# Mutating a nanobody against a NADAR family protein

The target is a NADAR family protein from Tsukamurella spumae.

Target sequence: MRVIDSFRGEHFFLSNFYPVGIRFRGNIFPSAEHAFMSAKTADERRIEAIRTAATPADAQRIGRSVPLVPDWDRIRFDVMAEVITAKFD

Starting nanobody, numbered sequentially along the chain: DVQLVESGGGVVQPGGSLRLSCVASGYTSSIALLGWYRQAPGKEREKVAHIYASGSTKYADSAKGRFTISRDESKNTVYLQMNSLRPEDTAAYYCRAVIFIGMANYWGQGTLVTVSS

Modelled complex:
């Protein structure tokens, strides 16, 4: 499957930054990027820092340094699918 | 664009079974998730089951143990096998596709399932 190529496209990245309220796993996030980055960690303090980040770029920056949930590399595409699903709910 | 066409709905007695099918066509190569949802009259649409591109599945509590989602990638078709049907399963059932490219979301027109004695 070529799912990785889909994530790396410039237009896909820009779509993640679009400001829209997303209800995801019991929280409301200001963009798909915020929601996706929050899923990288189980640490509630870091999730809240990501949720309240002023911009998607800030959420991304915080998310790069979080302790990862188990099997992140294996599950991240399913997580992105879940985030996209929530965007339209 | 992705087009979704559901079939397999109908009228069935309590305890019966139905298999719903949804054929996806068009721009299907980047489908991230296929799913089944349902809406009973006067109620909000609710998730029934998801199948991810990875093959992972998730079910609503009301569906666990009774319903099975599966996919035939060669036919671009997702199925919902519904067993031990109950009157509260009566609803319009909708197929949903989510794709990675463009983060787009598509719905079918629905198929009606009626469970009545």

All structures and binding effects here are model predictions, and experiments might show something different.

## The CDR loops along the target's helix

If S56->T in CDR2 and F100->L in CDR3 were the only changes to the starting nanobody, would binding remain the same?

Prediction: no, it would increase. T56 only brushes target D78, where serine made a hydrogen bond. L100 keeps target F77, M80 and A81, gives up V3, F7 and I84, and reaches F12. Leucine may fit this greasy patch more comfortably, but the mutations cannot be credited separately. This variant becomes the parent sequence.

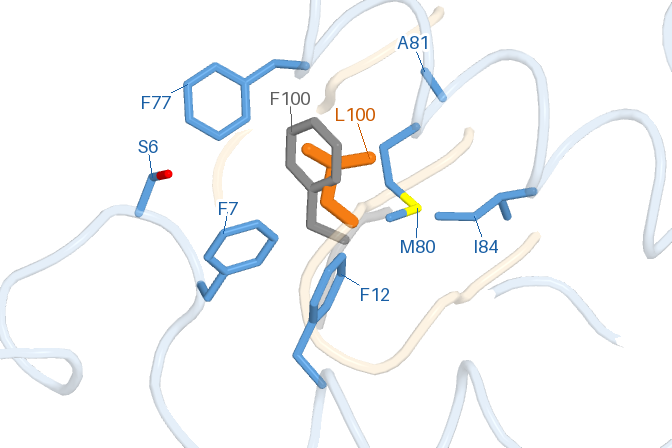
F100->L near target F7, F12, F77, M80, A81 and I84, with the old side chain gray, the new one orange and target residues blue. Each close-up shows one of several predicted models, with close polar atoms joined by dashes; the discussion ignores those that don't recur across predictions.

In which direction do Y52->G in CDR2 and N105->V in CDR3 push binding?

Prediction: sharply downward. Glycine removes the ring that lay against target D78 and A81, while valine still meets target F88. The nanobody repositions, gaining backbone hydrogen bonds from CDR2 but losing those from S54 to target D78 and from R96 to target T85. The missing ring is a plausible cause.

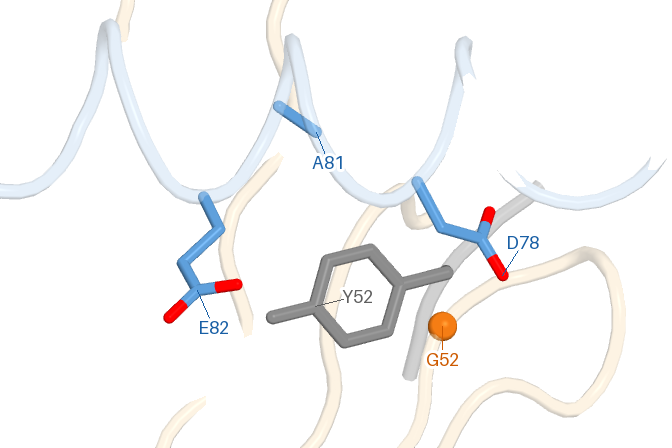
Y52->G near target D78, A81 and E82.

Claim: the S54->N variant, altered in CDR2, and the parent sequence bind about equally. True or false?

Prediction: false; the variant binds far worse. The parent's serine donates a hydrogen bond to target D78. Asparagine could too in principle, but its longer amide may not fit, and the model cannot place this variant reliably.

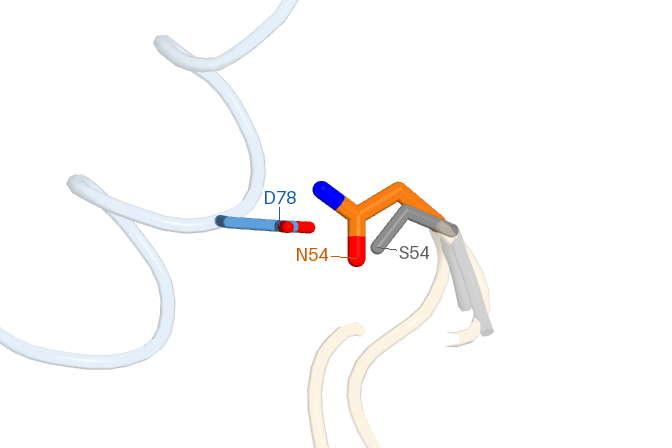
S54->N near target D78, with the variant overlaid on the parent's pose.

Would you expect S54->Y, together with R96->T and L100->W in CDR3, to destabilise the complex?

Prediction: yes, it is likely destabilised. The nanobody settles differently, with Y54 against target F77 and D78. T96 loses arginine's salt bridge to target D89 and hydrogen bond to the T85 backbone. Despite its size, W100 retains only target A81 from leucine's patch.

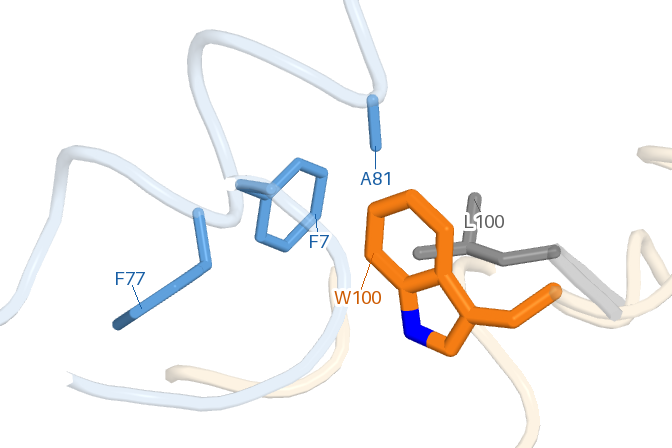
L100->W near target F7, F77 and A81, with the parent overlaid on the new pose.

Would a variant with L33->T in CDR1 and N105->G bind better or worse than the parent sequence?

Prediction: far worse. Both side chains shrink at positions that have met target A81 and F88, respectively. No dependable binding arrangement emerges, so contacts cannot tell us which matters more.

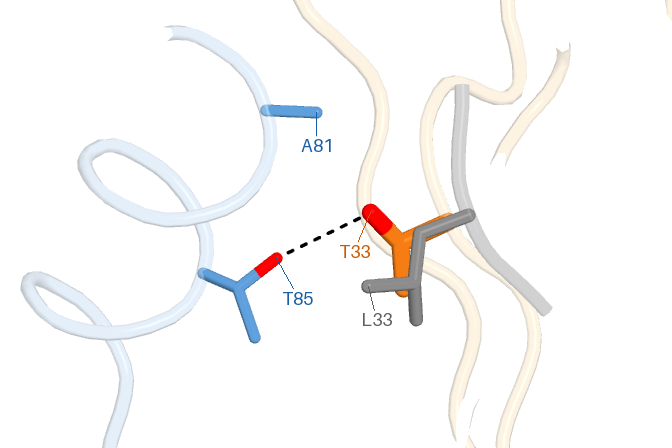
L33->T near target A81 and T85.

Do Y52->R, T56->L and L100->F undermine what the parent sequence does well?

Prediction: yes, severely. Arginine might seem a natural partner for target D78, but it replaces the ring covering D78 and A81, while leucine removes a nearby hydroxyl. Phenylalanine restores the original residue at 100. The model finds no convincing complex, leaving the cause unresolved.

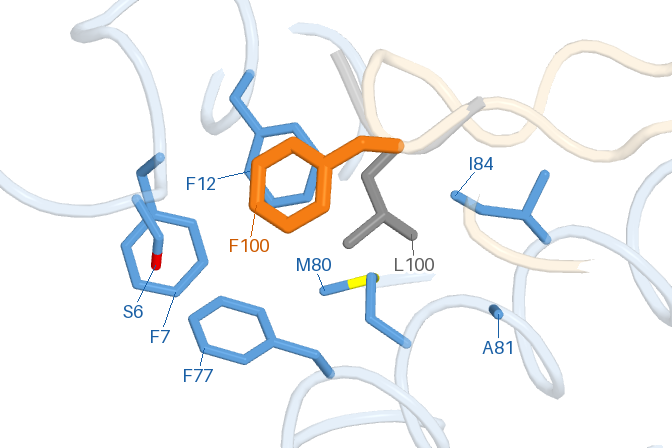
L100->F near target F7, F12, F77, M80, A81 and I84, with the variant overlaid on the parent's pose.

If T56->N and N105->K were the only differences from the parent sequence, would binding remain the same?

Prediction: no, it would fall steeply. These put an amide near target D78 and a long, charged chain beside target F88. Either could be a poor fit, and the variant's docking is too uncertain to say.

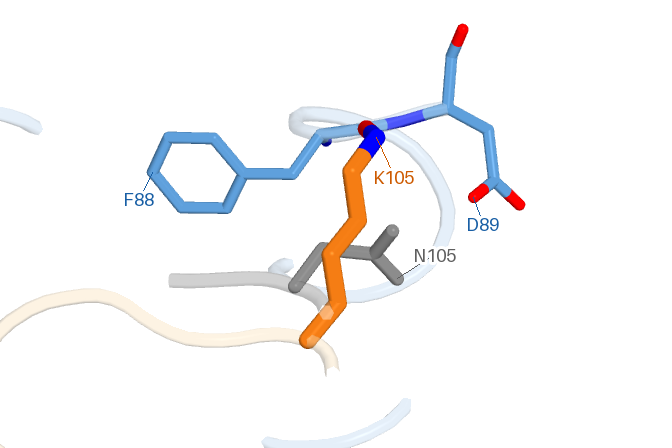
N105->K near target F88 and D89.

## CDR3 and the surface around target I84

In which direction does M103->Q in CDR3 push binding?

Prediction: upward. Methionine rests against target S15 and I84. Glutamine keeps I84, reaches F88 and hydrogen-bonds to target N16 and K87. Its amide appears to satisfy polar neighbours that methionine could not, outweighing L100's lost contact with target F77. Q103 joins the parent sequence.

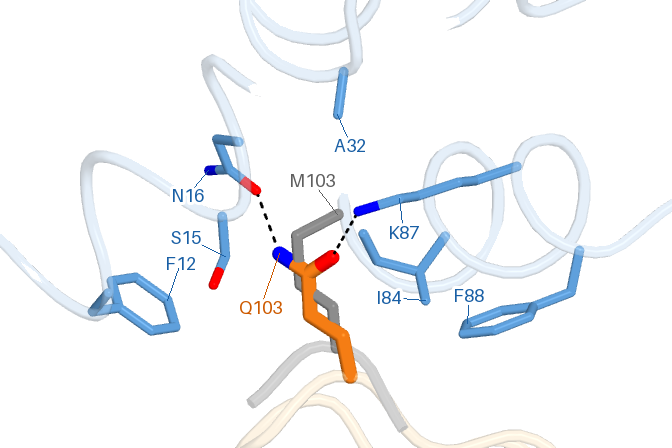
M103->Q near target S15, N16, I84, K87 and F88.

Claim: a variant with T56->G and L100->F binds about as well as the parent sequence. True or false?

Prediction: false; it binds far worse. In this parent, T56 hydrogen-bonds to target D78, and glycine abandons that bond. F100 adds target F12 and F77 to leucine's M80, A81 and I84, yet the broader contact does not rescue the pair.

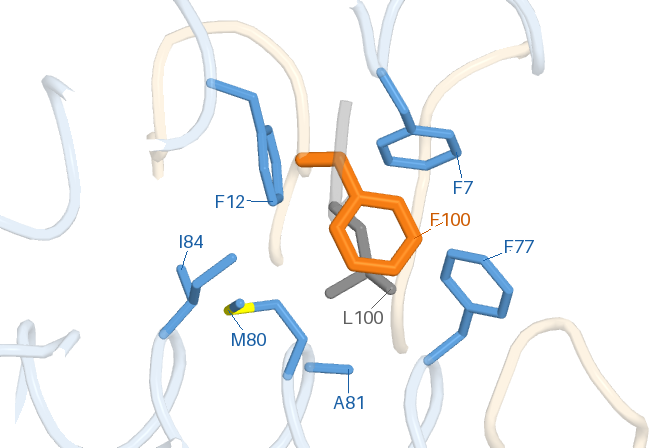
L100->F near target F12, F77, M80, A81 and I84.

Would you expect Q103->E to destabilise the complex?

Prediction: yes, and strongly. Glutamate forms a salt bridge with target K87 and a hydrogen bond to S15, but loses target N16 and F88. Binder V98 also leaves target I84. A charge may be costly to bury here, and glutamate cannot donate hydrogen bonds as glutamine does.

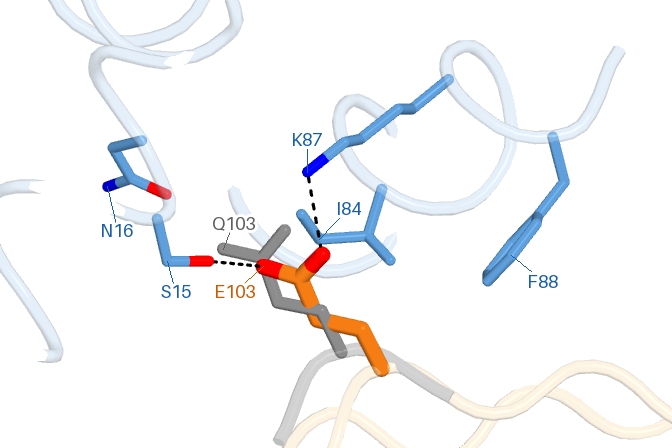
Q103->E near target S15, N16, I84, K87 and F88.

Would a variant with V98->I and Q103->D, both in CDR3, bind better or worse than the parent sequence?

Prediction: worse. I98 touches target I84 and T85, just as valine does. Aspartate pairs with target K87 and bonds to S15, but loses N16 and I84. This echoes glutamate, although the isoleucine may also contribute.

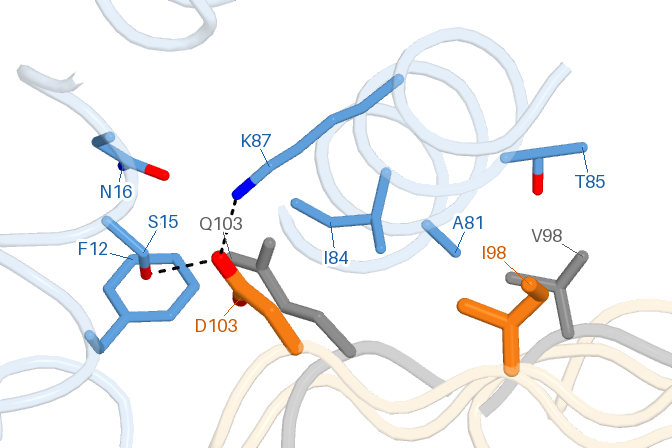
Q103->D and V98->I near target S15, N16, I84, T85 and K87.

Do A32->G in CDR1, with G102->Y and Q103->E in CDR3, undermine the parent sequence's hold on the target?

Prediction: yes, badly. Binder position 32 still only grazes target A81, and Y102, like glycine, finds no lasting partner. E103 again trades target N16 and F88 for S15 and a salt bridge to K87, which could explain the drop by itself.

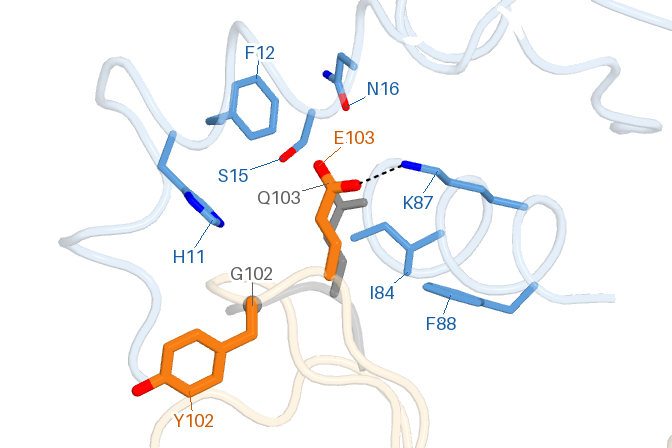
Q103->E and G102->Y near target H11, F12, S15, N16 and K87.

## The flanks, from target D78 to D89

If A53->V in CDR2 were the only difference from the parent sequence, would binding remain the same?

Prediction: no, it would decrease. Alanine's faint contact with target D78 disappears, and neighbouring Y52 loses target E82. The branched valine may disturb the loop, though these small contact changes explain little.

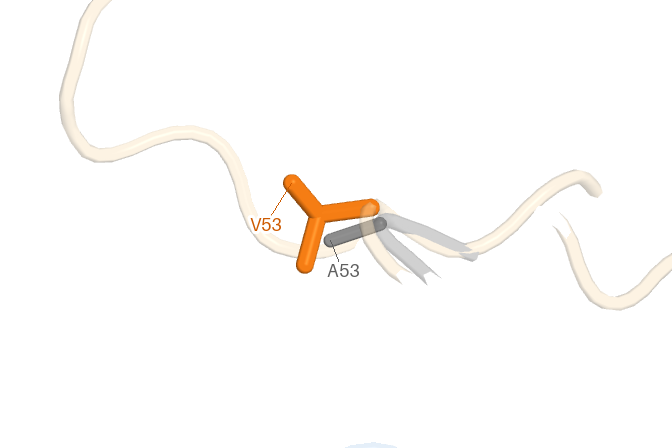
A53->V, with no target residue close enough to draw.

In which direction do L33->F and R96->A push binding?

Prediction: far downward, with no trustworthy placement on the target. L33 only skims target A81 and T85, whereas R96 bonds to the T85 backbone and pairs with D89. Alanine can do neither, making it a reasonable suspect, though the larger ring at 33 is not cleared.

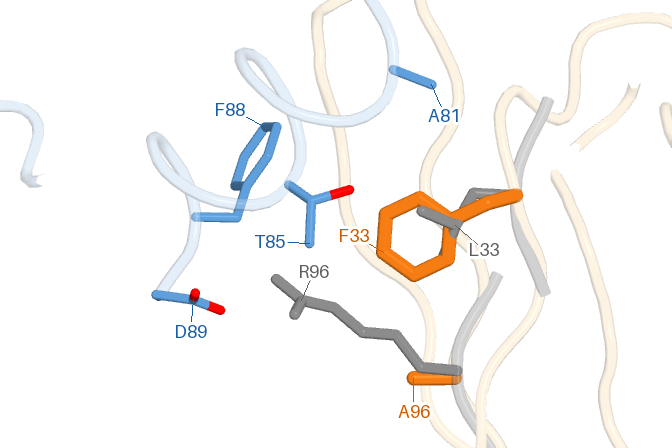
L33->F and R96->A near target A81, T85, F88 and D89, with the variant overlaid on the parent's pose.

Claim: a variant with I99->T, A104->G and N105->S, all in CDR3, binds about as well as the parent sequence. True or false?

Prediction: false; it binds better. T99 gains a light touch on target I84, G104 grazes target F88 as alanine did, and S105 keeps asparagine's contact with that ring. These nearly unchanged contacts do not explain the gain. All three mutations enter the parent sequence.

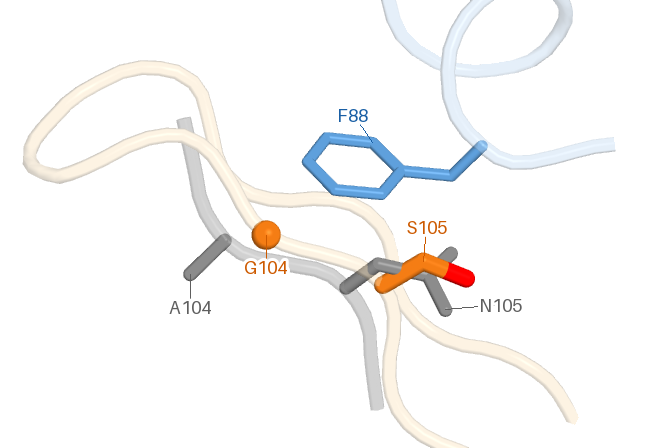
N105->S and A104->G near target F88.

Would you expect S105->K to destabilise the complex?

Prediction: yes, greatly. Lysine keeps the contact with target F88 and even bonds to its backbone, but binder L100 loses target I84. Accommodating the long, charged chain may strain CDR3.

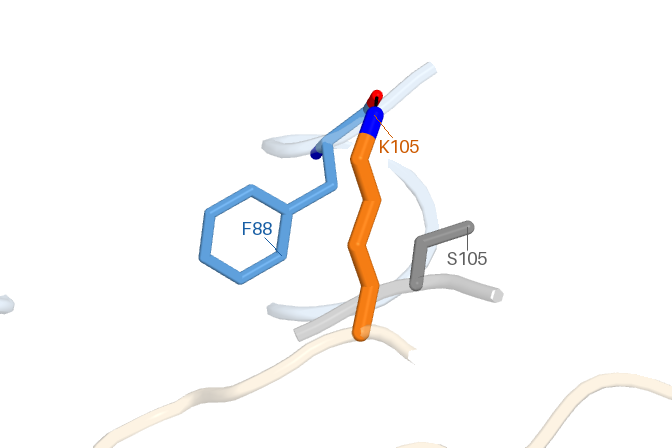
S105->K near target F88.

Would a variant with L33->F, S54->T and the CDR3 mutation I101->L bind better or worse than the parent sequence?

Prediction: worse. F33 leans on target T85, T54 preserves the hydrogen bond to target D78, and L101 reaches target V3 and F12, where isoleucine had no regular partner. The contacts look richer and do not account for the decline.

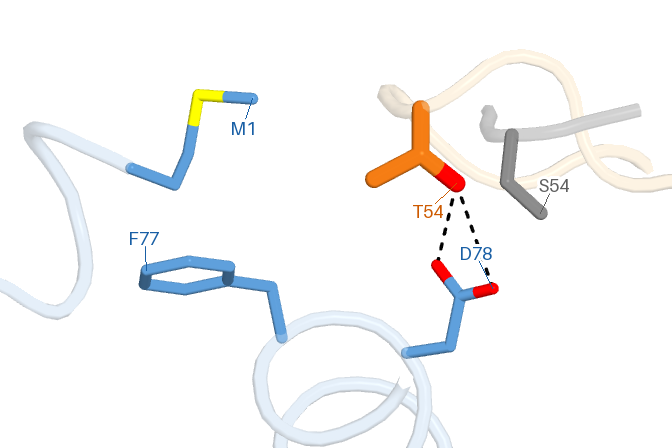
S54->T near target M1, F77 and D78.

Does S54->L undermine what the parent sequence does well?

Prediction: yes, heavily. Leucine lies against target F77 and D78, but can hydrogen-bond to D78 only through the backbone. The nanobody moves, costing R96 its bond to target T85 and L100 its contacts with target M80 and A81. Position 54 seems to need serine's small size as well as its hydroxyl.

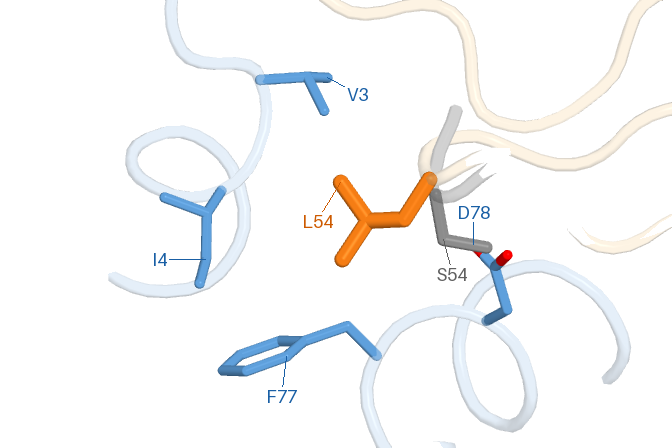
S54->L near target F77 and D78, with the parent overlaid on the new pose.

If R96->N, T99->Y and L100->F were the only differences from the parent sequence, would binding remain the same?

Prediction: no, it would drop sharply. Asparagine loses both of arginine's links, to target T85 and D89. Y99 still only brushes target I84, while F100 exchanges I84 for F12 and F77. Every variant lacking R96 fares worse, though each carries other mutations too.

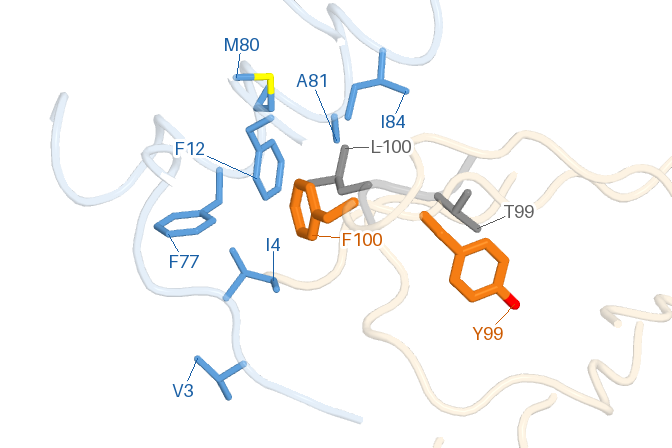
L100->F and T99->Y near target F12, F77, M80, A81 and I84.

## What this target wants from a binder

The best design carries S56->T, I99->T, F100->L, M103->Q, A104->G and N105->S. It is predicted to bind far better than the starting nanobody, with a confidently modelled interface.

Final sequence: DVQLVESGGGVVQPGGSLRLSCVASGYTSSIALLGWYRQAPGKEREKVAHIYASGTTKYADSAKGRFTISRDESKNTVYLQMNSLRPEDTAAYYCRAVTLIGQGSYWGQGTLVTVSS

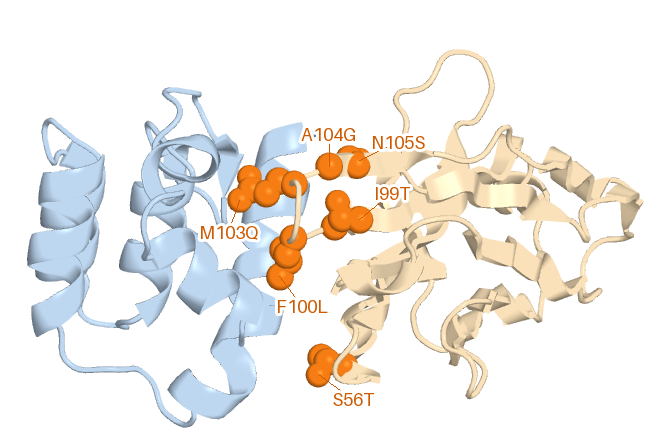
The whole final complex, with the target pale blue, the binder pale orange and side chains that differ from the start as orange spheres.

The predictions favor polar anchors on both sides of a hydrophobic centre. On one side, binder S54 and T56 offer small hydroxyls to target D78, while Y52 covers target D78 and A81. On the other, binder R96 has the reach and charge to engage the target's T85 backbone and D89.

Between them, the predictions favor medium aliphatic side chains: binder V98 against target I84 and T85, and L100 against target M80, A81 and I84. Binder 103 is best served by a neutral amide linking target N16 and K87, and 105 by a compact serine beside target F88.

Single mutations give the clearest warnings: avoid asparagine or leucine at binder 54, valine at 53, glutamate at 103 and lysine at 105. Replacing Y52 or R96, or putting a ring back at 100, also looks unfavorable, though only combined mutations test these. On this surface, an extra contact or salt bridge often fails to improve predicted binding.